A phenylalanine in a surface loop was the most distinctive residue of this site on the TIR-like domain of the Thoeris protein ThsB from Pseudomonadota, where it lay near a β-strand and a helix rich in nonpolar side chains. All structures and binding effects described here came from computation rather than experiment.

Target sequence: MAGTFAILIGQDTRSKHKYVRWEMEVAIEKKCRIIGINIDKSRCVVDATCPPIIRNIGAIFVPFSPKIVAYALENYKMQPNDDYHYKDEVYKRLGYT

Starting binder, an 85-residue minibinder: SPLANIRFGLIDHAPAASLLLLLVAELVKRSRRTDEGTRNTYRSIVEGAERGIRRLDEAGDNSPTGRRSRRKYRRARRIAREQLA

Structure prediction before any mutation:
């Protein structure tokens, strides 16, 4: 079974992409599940901060919240394309507004 | 286990190391046991902290920001090593 690569995404992630880019390339080559974790707690992909290499490859984008990240780790299955995020009803069921 | 076969990127960013420790604590609490994925996560924190400290040392960064970052890395490393012991 392919592994999971989780990346903490913040304002400086794009500026430091050289240092983490090859890790992302390896994870993509290994067909890992990719989970992007927005430090700013955005529930969706954020164009300004997201490394382009993980866009449109079927990753899910979640806020930095241990409960939501755990939910994604337990439930998300990697997709072949697009950018994913949970709908508001998922957050409501998990006790968020 | 939700932490089995997982890797975390950007661990050598000082604020991220402390946030990652909070995440790991919640995941361990949900599993009620320490597994290999949890140990791998703590190892990744140690390695990221060591890379971060090395980067600051190689740059000769002795600024207040650099010193604060080193303290955060050393703290995260210490906590993670205690969990691996």

The starting binder paired its strand with target Thr4 and Ala6 through backbone hydrogen bonds, and laid its first helix across target Phe64, Pro66, Val69, Ala70 and Leu73. Each step made substitutions in the baseline, the best binder up to that point.

## Step 1: positions 13 and 20

Changing histidine 13 to phenylalanine and leucine 20 to phenylalanine was predicted to weaken binding. Binder loop residue His13 had hydrogen-bonded to target Asp12, which a phenylalanine side chain cannot do, while Leu20 in the first helix had only grazed target Phe64. The variant could not be docked reliably, so the lost bond remained just one possible cause.

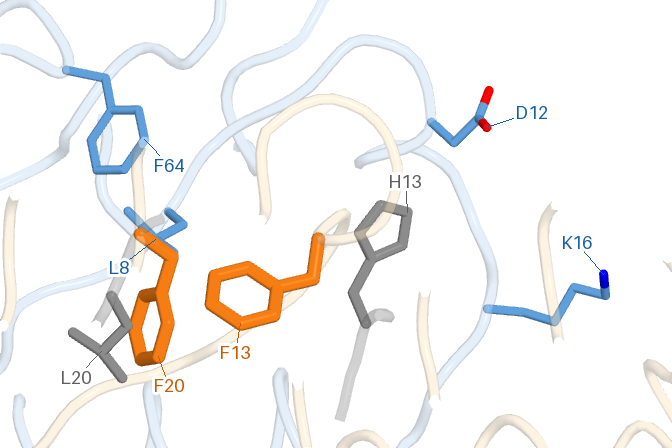
Histidine 13 to phenylalanine and leucine 20 to phenylalanine with target Asp12 and Phe64 (old side chains gray, new ones orange, target residues blue). Only one of the repeated predictions is pictured each time, with dashes for its possible hydrogen bonds; the discussion ignores those that don't recur across predictions.

## Step 2: positions 7 and 9

With arginine 7 to tryptophan and glycine 9 to valine, the binder was predicted to bind more weakly. Both strand residues had made backbone hydrogen bonds, Arg7 to target Thr4 and Ala6, and Gly9 to Ala6. Added bulk may have disturbed this pairing, although no dependable complex emerged.

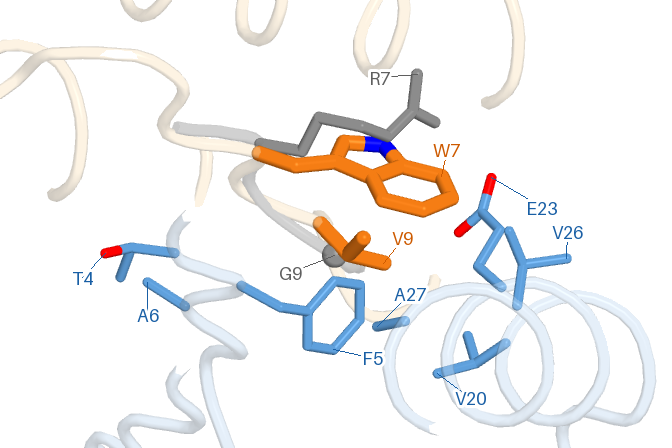
Arginine 7 to tryptophan and glycine 9 to valine with target Thr4, Ala6 and Val20.

## Step 3: positions 22 and 26

Leucine 22 to methionine and glutamate 26 to proline, both in the first helix, were together expected to enhance affinity greatly. Leu22 had only brushed target Pro66, whereas the longer, flexible methionine lay against both Pro66 and Val69. Glu26 had rested on Pro66, but its replacement made no lasting contact.

The binder shifted, bringing its Leu3 onto target Leu73 and its Ile11 onto Thr13 and Lys16, while its Ile6, Phe8 and Leu23 each lost a contact. Better nonpolar packing or a helix reshaped by proline could have contributed. Both substitutions entered the baseline.

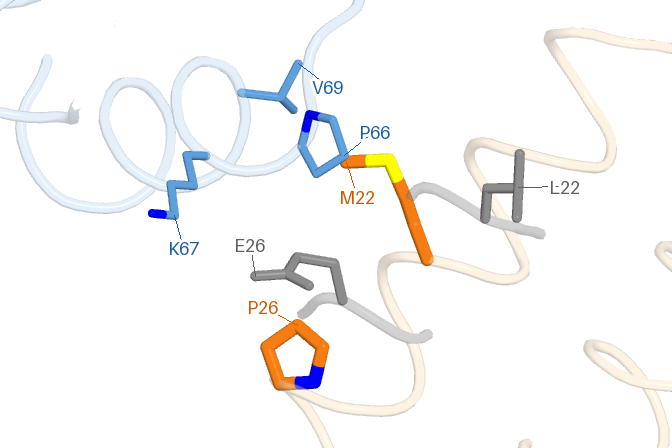
Leucine 22 to methionine and glutamate 26 to proline with target Pro66, Lys67 and Val69.

## Step 4: positions 1 and 9

Serine 1 to asparagine with glycine 9 to alanine was predicted to weaken binding sharply, and the binder's placement became uncertain. Its terminal Ser1 had no regular partner, whereas Gly9 had bonded to the backbone of target Ala6 and Leu8. Position 9 was thus the likelier cause, perhaps because even a methyl group hindered close pairing.

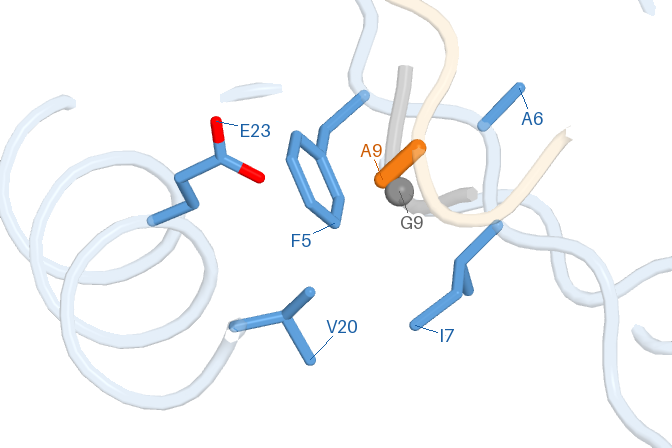
Glycine 9 to alanine with target Phe5, Ala6 and Ile7.

## Step 5: positions 12 and 22

A large reduction in affinity was expected from aspartate 12 to serine and methionine 22 to phenylalanine. The binder's loop aspartate had touched target Ile39 and sat near the like-charged target Asp12. Any relief of repulsion may have been outweighed by a rigid ring fitting target Pro66 and Val69 less well than methionine, but no reliable model showed this.

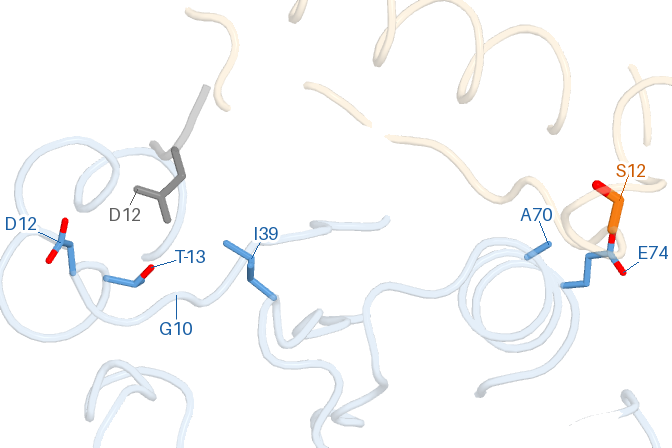
Aspartate 12 to serine, overlaid on the baseline pose, with target Asp12, Thr13 and Ile39.

## Step 6: positions 8 and 15

The variant with phenylalanine 8 to histidine and proline 15 to alanine was predicted to bind far more weakly, and had no well-defined position. Binder Phe8 had made only marginal strand contacts with target Phe5 and Ala6, while Pro15 in the first helix had packed against target Ile39 and Phe64. Alanine may have sacrificed both that packing and proline's rigidity.

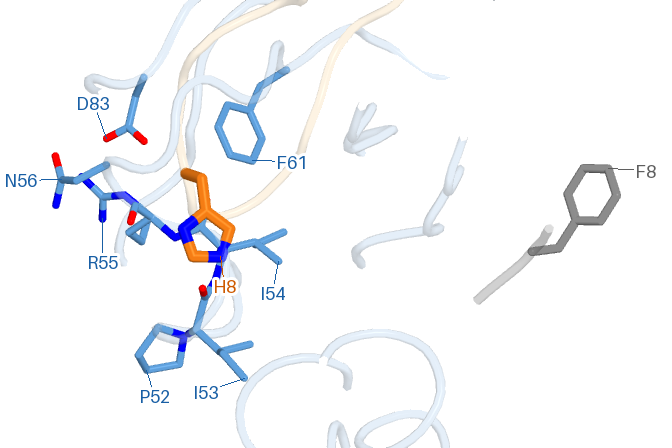
Phenylalanine 8 to histidine, overlaid on the baseline pose, with target Ile53, Ile54 and Phe61.

## Step 7: positions 3 and 51

Leucine 3 to isoleucine and arginine 51 to tyrosine were expected to reduce affinity. In the binder's opening loop, isoleucine lost leucine's hold on target Leu73, possibly because it branches closer to the backbone. In the second helix, tyrosine merely traded a faint contact with target Glu23 for one with Tyr19. Binder Met22 also moved from target Val69 to Phe64.

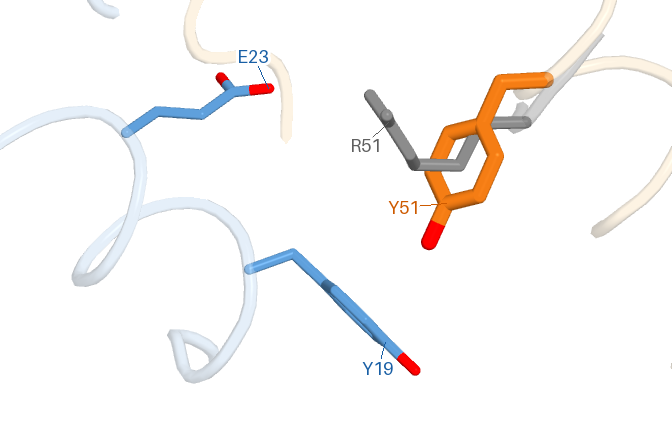
Arginine 51 to tyrosine with target Tyr19 and Glu23.

## Step 8: positions 3 and 6

Pairing leucine 3 to isoleucine with isoleucine 6 to leucine was predicted to weaken binding greatly. Both original residues, in the loop and strand respectively, had leaned on target Leu73. No trustworthy complex resulted, suggesting that shape mattered here, since these isomers are similarly hydrophobic.

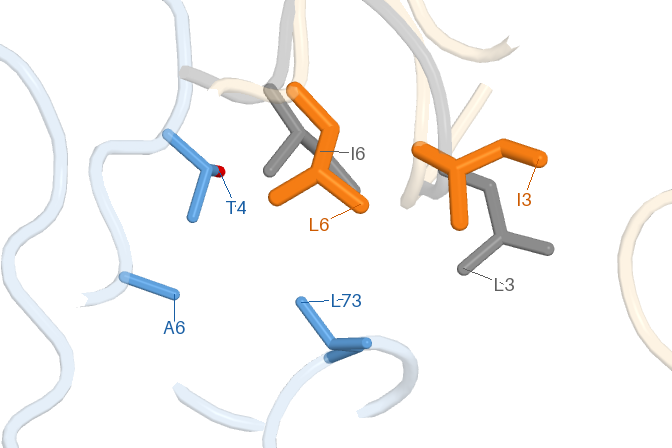
Leucine 3 to isoleucine and isoleucine 6 to leucine with target Thr4, Ala6 and Leu73.

## Step 9: positions 9 and 16

Glycine 9 to isoleucine and alanine 16 to asparagine gave a binder predicted to bind much more weakly. Ile9 reached target Phe5, Ile7, Val20, Glu23 and Met24, but kept only the backbone bond to Ala6, losing that to Leu8. In the first helix, Asn16 pressed on target Leu8, which alanine had skimmed. The binder shifted and its Leu3 left target Leu73, so the new packing may have come at the expense of the original fit.

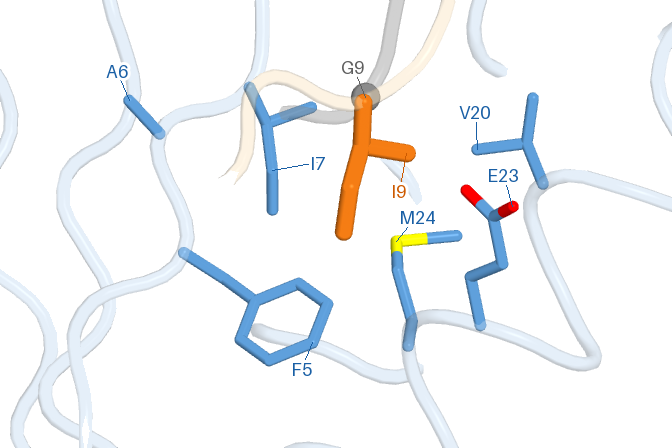
Glycine 9 to isoleucine with target Phe5, Ile7, Val20, Glu23 and Met24.

## Step 10: positions 2 and 19

Proline 2 to leucine together with leucine 19 to glutamate was predicted to strengthen binding. Loop residue 2 kept its backbone hydrogen bond to target Arg33, while its packing moved from Glu74 to Arg33 and Asn75. In the first helix, Glu19 retained target Phe64 but gave up leucine's contacts with Leu8 and Ile37.

The binder settled differently, with its Ile11, His13 and Ala16 all meeting target Ile39, although Ile6 left target Leu73 and Ile11 left Lys16 and Val20. This repacking may have explained the gain. Neither substitution was tested alone, and both joined the baseline.

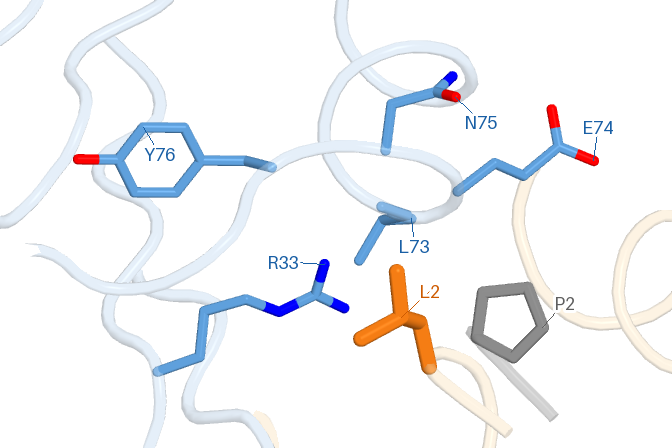
Proline 2 to leucine with target Arg33, Glu74 and Asn75.

## Step 11: positions 2 and 7

Leucine 2 to phenylalanine and arginine 7 to glycine were expected to reduce affinity substantially, and left the binding mode unresolved. A ring may have suited the space by target Arg33 and Asn75 poorly, or glycine may have loosened the strand that paired with target Thr4 and Ala6.

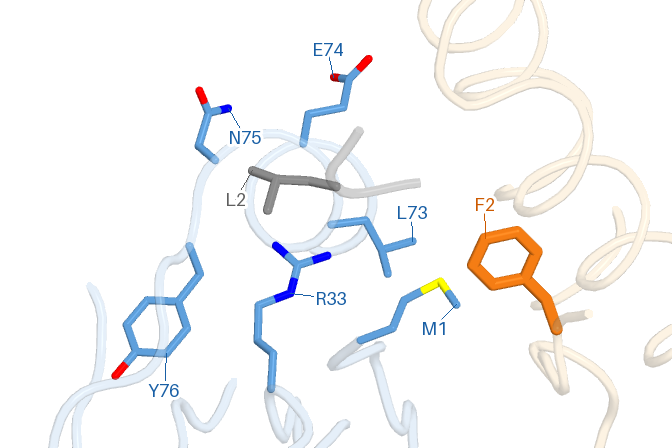
Leucine 2 to phenylalanine, overlaid on the baseline pose, with target Arg33, Leu73 and Asn75.

## Step 12: positions 55 and 83

Arginine 55 to lysine and glutamine 83 to asparagine left predicted affinity essentially unchanged, and were not retained. Lysine in the second helix lost a glancing contact with target Tyr19, and position 83 in the third helix had no steady partner before or after. Both conservative changes lay outside the main interface.

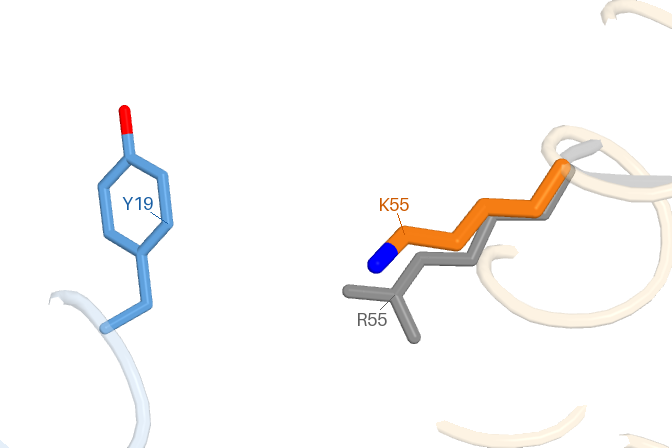
Arginine 55 to lysine with target Tyr19.

## Step 13: positions 7 and 9

Much weaker binding was predicted for arginine 7 to phenylalanine with glycine 9 to serine. These positions had supplied backbone bonds to target Thr4, Ala6 and Leu8, and the variant found no convincing placement. The result again suggested that position 9 tolerated side chains poorly, though phenylalanine may have contributed.

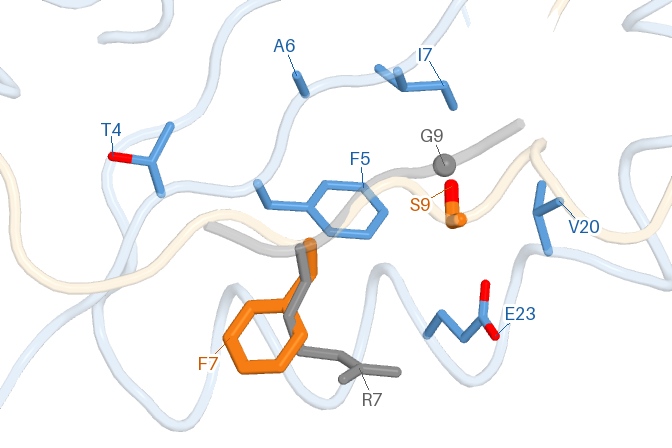
Arginine 7 to phenylalanine and glycine 9 to serine with target Thr4, Ala6 and Ile7.

## Step 14: positions 6 and 16

Isoleucine 6 to phenylalanine and alanine 16 to lysine were predicted to weaken binding markedly. Phe6 packed against target Thr4, Ala6 and Leu73, where isoleucine had made little contact, and binder Arg51 gained a salt bridge to target Glu23. Lys16 kept alanine's partners, target Ile39 and Phe64. The contacts did not explain the loss, though a charge beside these nonpolar residues may have been costly.

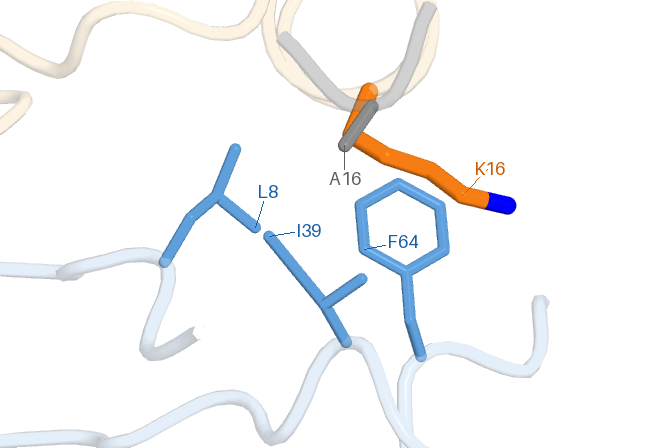
Alanine 16 to lysine with target Leu8, Ile39 and Phe64.

## Step 15: positions 10 and 19

With leucine 10 to tryptophan and glutamate 19 to asparagine, affinity was expected to fall steeply. The loop tryptophan stayed on target Leu8, and Asn19 touched target Ile39 as well as Phe64. However, binder Ile11 lost Ile39 and Ala16 lost both Ile39 and Phe64, which contacts gained elsewhere apparently did not offset.

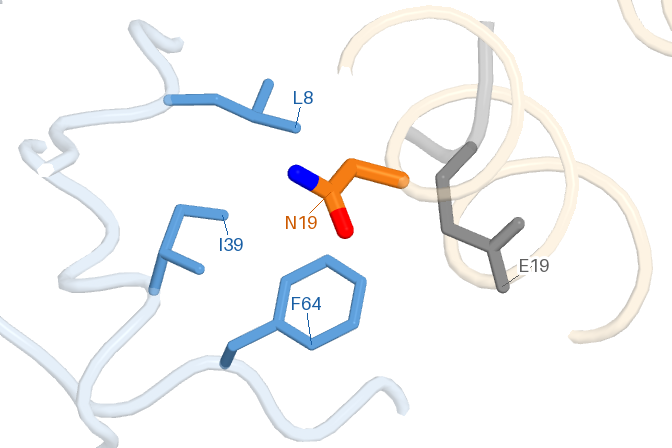
Glutamate 19 to asparagine, with the baseline overlaid on the new pose, beside target Leu8, Ile39 and Phe64.

## Step 16: positions 4 and 19

Alanine 4 to methionine with glutamate 19 to leucine was predicted to weaken binding severely, and yielded no reliable complex. Binder Ala4 had lain loosely beside target Gly3 and Thr4, and Glu19 against Phe64. Because earlier baselines had accommodated Leu19, the loop methionine may have been responsible, or leucine may no longer have suited the shifted binder.

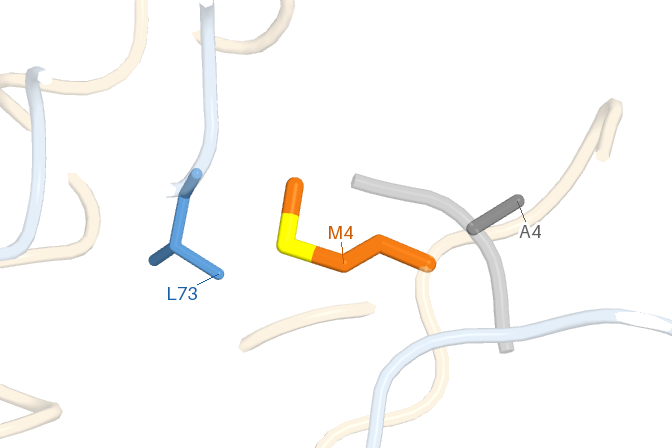
Alanine 4 to methionine with target Leu73.

## The final design

The best design came from step 10 and was predicted to bind far more tightly than the start, with a confidently modelled interface. It carried proline 2 to leucine, leucine 19 to glutamate, leucine 22 to methionine and glutamate 26 to proline.

Final sequence: SLLANIRFGLIDHAPAASELLMLVAPLVKRSRRTDEGTRNTYRSIVEGAERGIRRLDEAGDNSPTGRRSRRKYRRARRIAREQLA

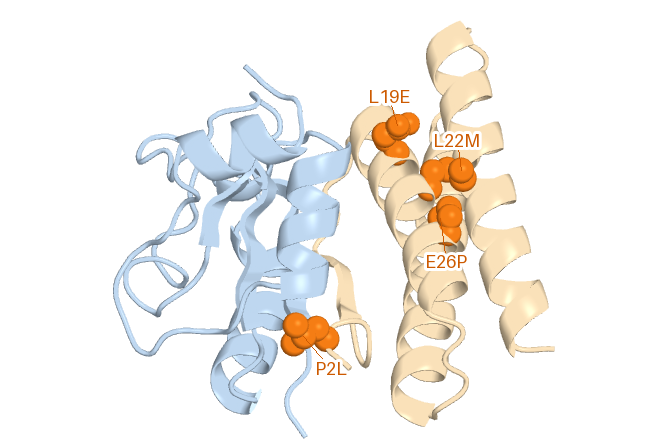
The final complex, with the target pale blue, the binder pale orange and side chains differing from the start as orange spheres.

## What the target favored

The predictions favored backbone pairing of binder Asn5, Arg7 and Gly9 with target Thr4, Ala6 and Leu8. Aliphatic side chains flanked this strand: binder Leu2 on target Arg33 and Asn75, Leu3 on Leu73, Leu10 and Leu20 on Leu8, Leu23 on Pro66 and Val69, and Leu27 on Ala70, Leu73 and Glu74. Binder Ile11, His13 and the small Ala16 covered target Ile39, Ala16 and Glu19 met Phe64, and Arg51 hydrogen-bonded to Tyr19. Methionine 22 and proline 26 were favored as a pair, although neither held a steady contact in the final model.

The predictions argued against replacing binder Gly9 or Arg7, and against isoleucine at position 3, larger polar residues at 16, and aromatic rings at 2, 6, 10 or 22. Because substitutions came in pairs, each preference remained an inference. Additional contacts alone did not ensure tighter predicted binding.